A site that mixes nonpolar and charged side chains poses a double problem: a binder must cover the greasy patches without burying charges that have no partner. The target here, a DUF2695 domain-containing protein from Ktedonospora formicarum, presents such a surface across helix, strand and loop. All structures are computed, and each binding change reflects a model's assessment of the predicted interface rather than a measurement.

Target sequence: MSNKVPPFLSQATFDVLFTWLQERCKERHTLSGVHYTCAHTFEHTQRWLEQNGLEADAYLAHLRAHHISCDCAILQRLTDWP

Starting binder: MQEQAQQQAQELARRYKKIMRALTRALKRLQAELQQAKKQGASEQEIEAIELKIRIVKFNIKNLEAEYAQQ

Here is the predicted structure of the unmutated complex.
């Protein structure tokens, strides 16, 4: 099961955002699992969307409507990136 | 007591090898993808995206090595 959230961004745009978040949230593959540094907000997602001239408020509202509430939730729930 | 410690060490080694193999394979795949993109004349943006993915994987390889060395 990939994800239940309807597409809002193109796959190509989302892939770039996802990779940006992996770096910003300091994705770490550790002996105990995969961990992230996250303030449990959309701080990095919002910043990236604004920097790229995208409709940040609309996309974040879309994510919140589907119970995605922070940067690391995007990484954990929206794709099984290899 | 020694049996438990040996089992824990064996499990940690197994996890390390599994995760490191996945990271190393991802790194090799991304490096090949980068070379293919350069040969096909991909844009600077496309090249930078692949380079960022490589940086993330290298960061994780270094961190995992350091974590395991502390075990």
């Amino acid at each position: 099961m990939s994800n239940k959230v309807p597409p809002f961004l193109s796959q190509a745009t989302f892939d770039v955002l996802f990779t940006w978040l992996q770096e910003r949230c300091k994705e770490r593959h550790t002996l105990s699992g995969v961990h992230y540094t996250c303030a449990h907000t959309f701080e990095h997602t919002q910043r990236w969307l604004e920097q790229n001239g995208l409709e940040a408020d609309a996309y974040l509202a879309h994510l919140r409507a589907h119970h995605i509430s922070c940067d690391c939730a995007i990484l954990q729930r929206l794709t099984d990136w290899p | 007591m020694q049996e438990q410690a040996q089992q824990q060490a064996q499990e940690l080694a197994r996890r390390y090898k599994k995760i490191m193999r996945a990271l190393t394979r991802a790194l090799k795949r991304l490096q090949a993808e980068l070379q293919q993109a350069k040969k096909q004349g991909a844009s600077e943006q496309e090249i930078e995206a692949i380079e960022l993915k490589i940086r993330i994987v290298k960061f994780n390889i270094k961190n995992l090595e350091a974590e395991y060395a502390q075990q």

The 71-residue, two-helix minibinder is the initial baseline, and each design modifies the best one so far. Residues belong to the binder unless identified as the target's.

## Design 1

Carrying L12I, Y16F and N63D, the binder is predicted to bind worse than the baseline. On helix 1, Phe16 still packs against target Leu31, but Ile12 only grazes it and Arg15 stops packing there. Asp63 gains a salt bridge to target Arg28, apparently too little to offset the looser cover around that leucine.

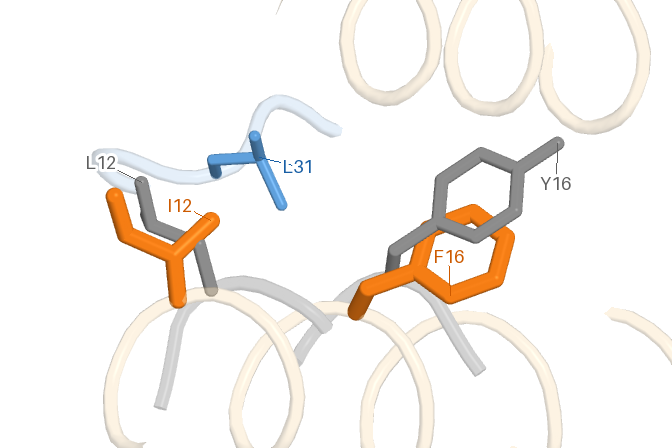
Y16F and L12I beside target Leu31, with old side chains gray, new ones orange and target residues blue. Only one of the repeated predictions is pictured each time, with dashes for its possible hydrogen bonds; the text counts only contacts that most of the models share.

## Design 2

For target binding, the combination of I19L, K53L and E67L is predicted to be strongly detrimental. No reliable complex emerges. Leucine can reproduce neither the salt bridge from Lys53 to target Asp15 nor the hydrogen bond from Glu67 to the target's Leu31 backbone, so lost polar pairing on helix 2 is a plausible cause.

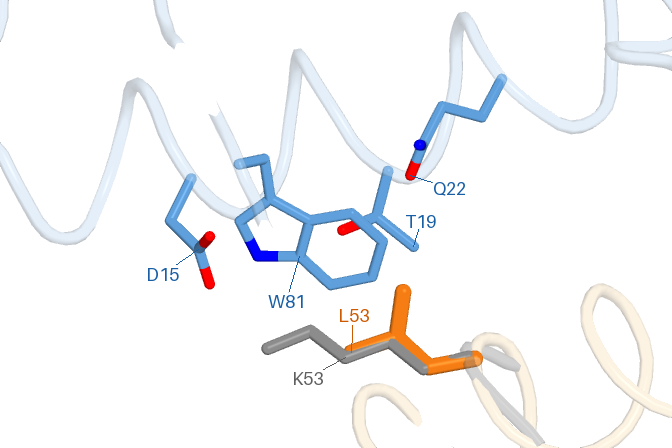
K53L overlaid on the earlier pose, near target Asp15, Thr19, Gln22 and Trp81.

## Design 3

Together, R29H, K53F and L64I are likely very harmful to binding relative to the baseline. The model cannot place the binder with confidence. Arg29 has no steady target contact, so suspicion falls on the uncharged ring replacing Lys53 and on altered branching where Leu64 packs against target Thr30 and Leu31.

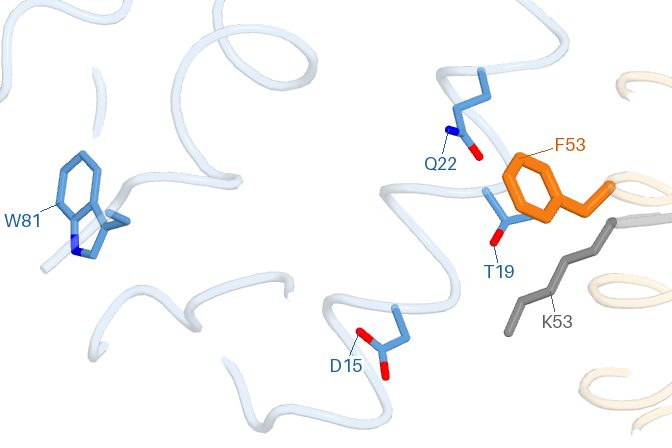
K53F with target Asp15, Thr19, Gln22 and Trp81.

## Design 4

The M1Q, K18E and K53R variant is a weaker predicted binder than the baseline. Positions 1 and 18 make no steady target contact. Arg53 keeps the packing on target Thr19 but loses the salt bridge to target Asp15, suggesting that positive charge alone is insufficient. Arg15 also stops packing on target Leu31.

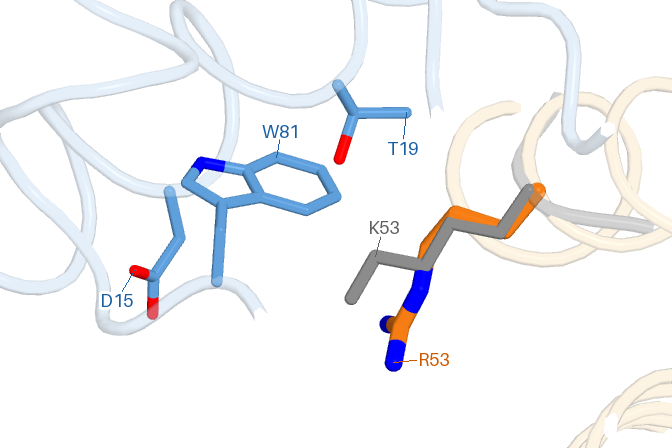
K53R with target Asp15, Thr19 and Trp81.

## Design 5

The prediction for L52F with E67D is much worse binding. The binder's placement becomes uncertain. Phenylalanine may crowd the spot where Leu52 meets target Thr19 and Glu23, while aspartate, one methylene shorter than glutamate, may not reach the target's Leu31 backbone.

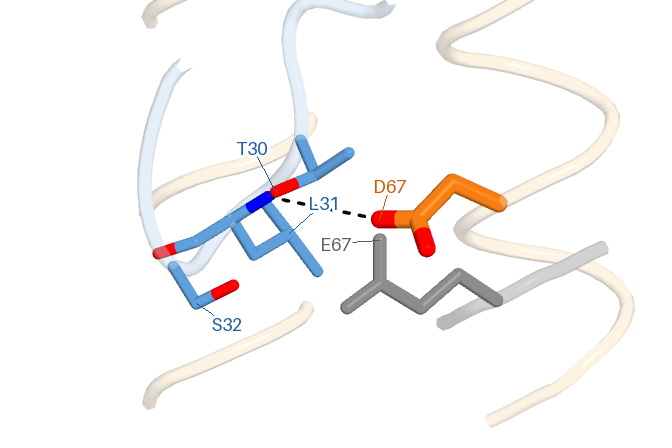
E67D with target Thr30, Leu31 and Ser32.

## Design 6

Following Q6R, F59R and N63E, the complex is predicted to be more stable. Phe59 only brushes target Glu27, whereas Arg59 forms a salt bridge with target Glu23 and hydrogen-bonds to the target's Glu27 backbone. Glu63 pairs with target Arg28, which Asn63 does not engage. Arg6 makes no steady contact, so complementary charges on helix 2 probably explain the gain. This design becomes the baseline.

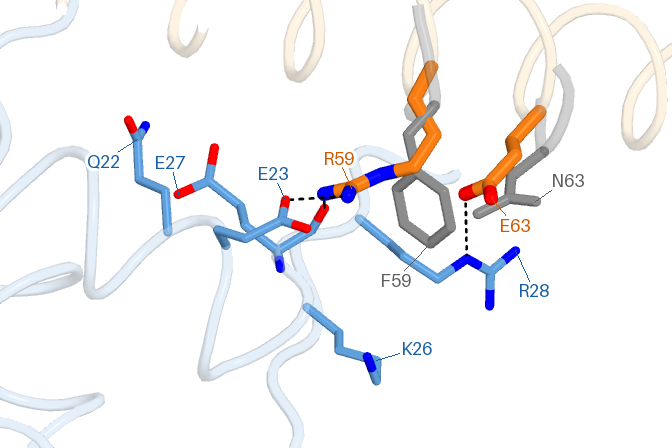
F59R and N63E with target Glu23, Glu27 and Arg28.

## Design 7

Carrying K53N and L64V, the binder is expected to bind far worse than the baseline. No dependable pose is found. Both replacements shorten packing side chains: Lys53 now rests on target Thr19 without its earlier salt bridge, and Leu64 covers target Thr30 and Leu31. Either shortening could leave a gap.

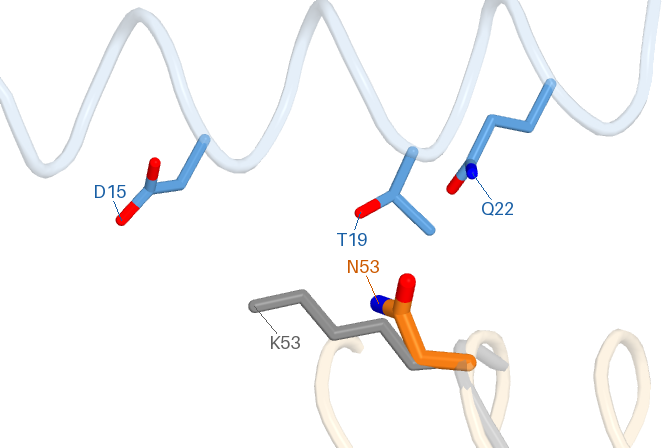
K53N overlaid on the earlier pose, near target Asp15, Thr19 and Gln22.

## Design 8

As far as binding goes, Y16I with I19F is predicted to be severely detrimental. The docking arrangement is unresolved. Isoleucine removes the ring that packs on target Leu31, while phenylalanine adds bulk where Ile19 lightly touches target His29, Thr30 and Leu31, possibly obstructing their approach.

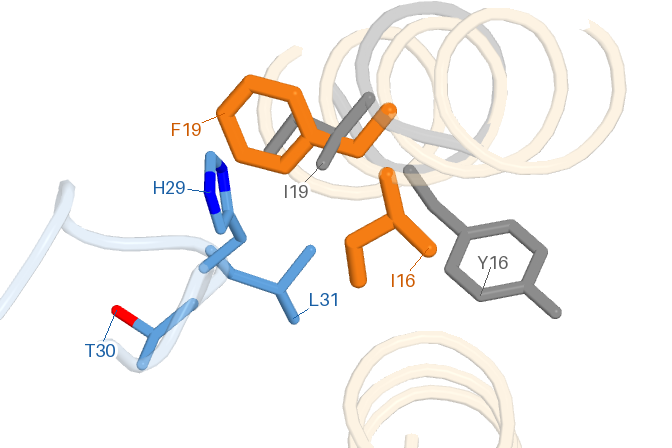
I19F and Y16I overlaid on the earlier pose, near target His29, Thr30 and Leu31.

## Design 9

E33L with Q45M is likely beneficial for binding relative to the baseline. Neither original residue holds a target contact, nor does Leu33. The flexible, nonpolar Met45 packs on target Val16, and Lys53 gains a salt bridge to target Asp80. Both contacts plausibly contribute, and the replacements are carried forward.

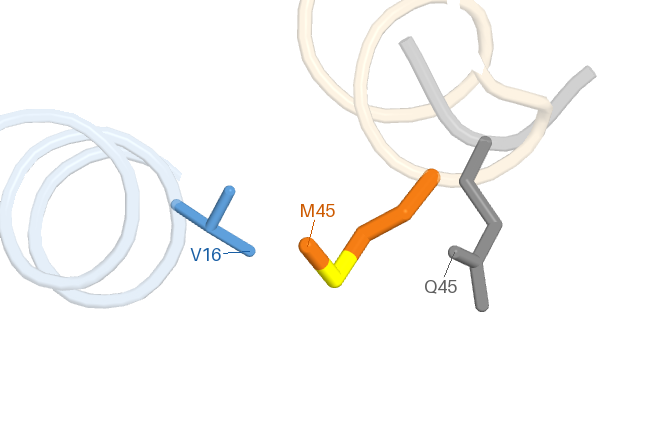
Q45M beside target Val16.

## Design 10

The R59S and E67Q variant is a much weaker predicted binder than the baseline. The short, neutral Ser59 forfeits the salt bridge to target Glu23, and Lys53 loses its bridge to target Asp80. Gln67 retains the hydrogen bond and packing with target Leu31 but leaves target Thr30. The missing ion pairs offer a likely explanation.

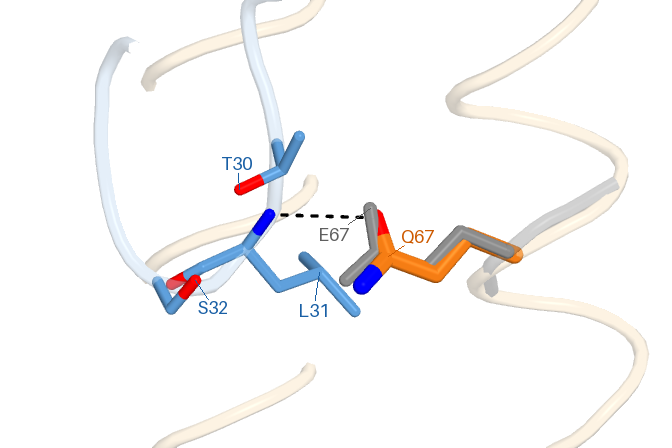
E67Q with target Thr30, Leu31 and Ser32.

## Design 11

The prediction for L30A, A42R and I50L is better binding. Positions 30 and 50 have no steady target contact before or after, and Arg42, in the connecting loop, just reaches target Ala12. Lys53 gains a hydrogen bond to target Gln22, but these small differences do not clearly explain the improvement. This design becomes the baseline.

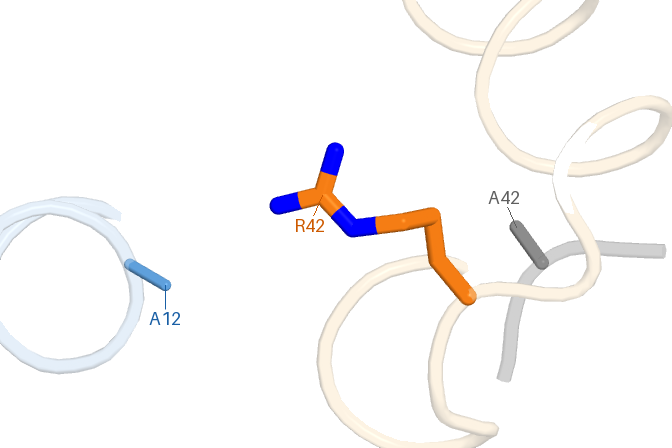
A42R beside target Ala12.

## Design 12

Following L23K and E63K, the complex is predicted to be less stable. Lys23 adds a hydrogen bond to target His29 but gives up Leu23's packing on target Trp81, whose contacts shift from Ala26 to Leu33, Leu50 and Lys53. The charge reversal at position 63 removes the pairing with target Arg28. Asn60 also loses its hydrogen bonds to the target's Glu27 and His29 backbone.

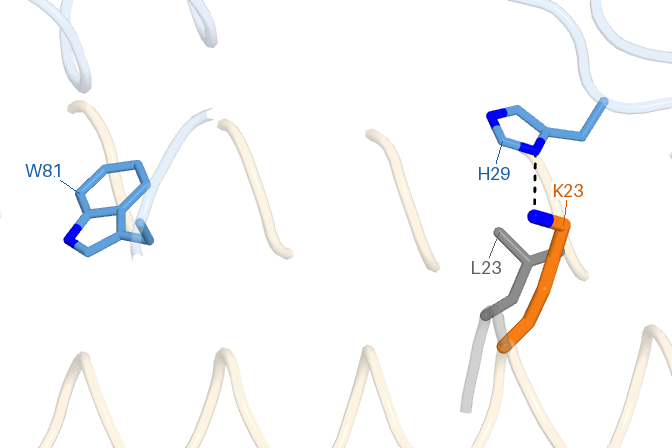
L23K with target His29 and Trp81.

## Design 13

Carrying V57R and E67Y, the binder is expected to bind much like the baseline. Val57 only skims target Trp81, whereas Arg57 packs against it and forms salt bridges with target Glu27 and Asp80. Tyr67 keeps only the packing on target Leu31, and Arg15 and Asn60 each lose a hydrogen bond to the target backbone. Gains and losses may cancel, and the baseline stands.

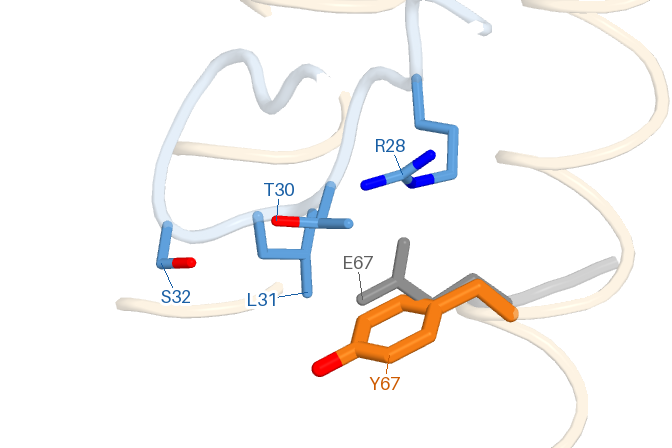
E67Y with target Arg28, Thr30, Leu31 and Ser32.

## Design 14

For target binding, the combination of E3M, I19V and V57I is predicted to be roughly neutral. Met3 and Ile57 make no steady contact, and the smaller Val19 still grazes target His29 and Thr30. Arg15 loses its hydrogen bond to target Leu31, apparently at little cost. The replacements are not retained.

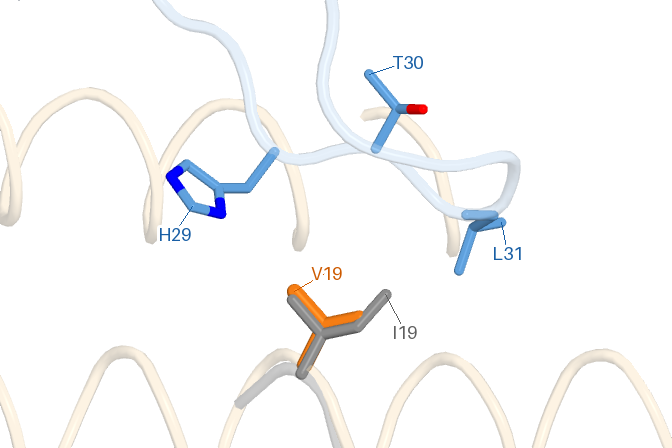
I19V with target His29, Thr30 and Leu31.

## Design 15

Together, L12Q, L52G and R59E are likely detrimental relative to the baseline. Gln12 has little contact with target Leu31, and Gly52, lacking a side chain, nearly abandons target Thr19 and Glu23. Glu59 packs on target Arg28, while Arg55 takes over the bridge to target Glu23. Tyr16, Leu23 and Lys53 also lose packing, suggesting a broadly loosened interface.

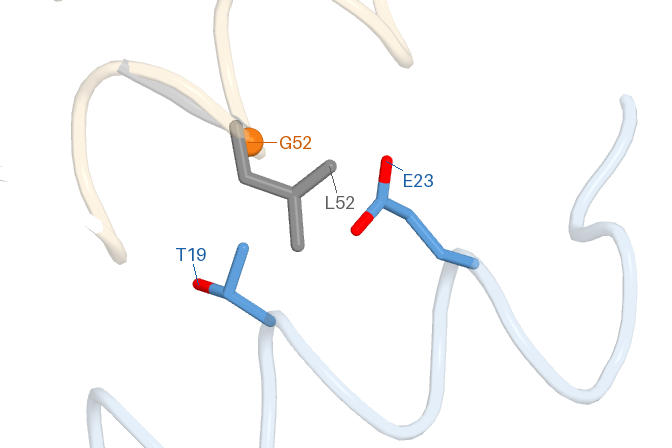
L52G with target Thr19 and Glu23.

## Design 16

The L23F, R42K and L64Q variant is a far weaker predicted binder than the baseline. Phe23 still packs on target His29 and Trp81, and Gln64 on target Thr30 and Leu31, while Lys42 no longer touches the target. However, Asn60 loses both backbone hydrogen bonds and Lys53 its bridge to target Asp80. Added bulk or polarity may disturb the fit even where packing persists.

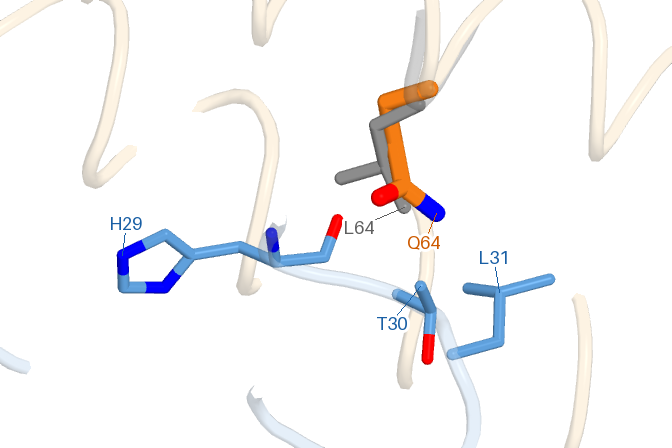
L64Q with target His29, Thr30 and Leu31.

## What the predictions favor

Design 11 is the best overall, with a confidently modelled interface and far better predicted binding than the start. It carries Q6R, L30A, E33L, A42R, Q45M, I50L, F59R and N63E.

Final binder: MQEQARQQAQELARRYKKIMRALTRALKRAQALLQQAKKQGRSEMEIEALELKIRIVKRNIKELEAEYAQQ

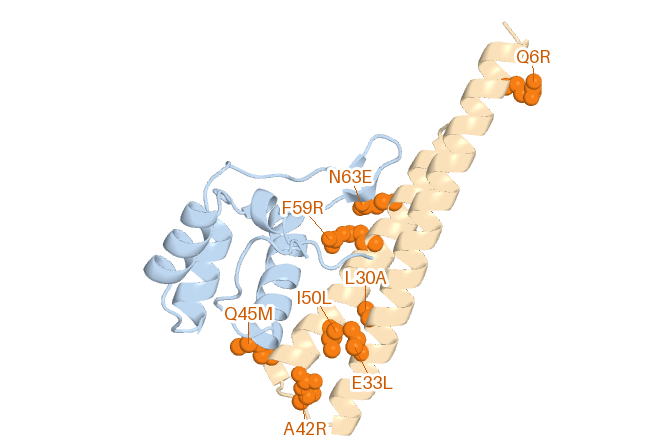
The final complex, with the target pale blue, the binder pale orange and side chains that differ from the start as orange spheres.

No replacement is tested alone, so individual preferences are inferred. The predictions favor close packing around target Leu31 by Leu12, Arg15, Tyr16, Leu64 and Glu67, with a modest side chain at position 19. Nonpolar residues also suit the other patches: Leu23 and Ala26 on target Trp81, Met45 and Ala49 on target Val16, and Leu52 and Ile56 along the target helix near Glu23.

The polar surface favors matched partners: Arg59 for target Glu23, Glu63 for target Arg28, Asn60 for the target's Glu27 and His29 backbone, and Lys53 for target Gln22 and Asp80. The predictions discourage replacing Lys53, Leu52, Leu64 or Leu23, reversing the charges at positions 59 and 63, and accepting a new contact at the expense of established packing.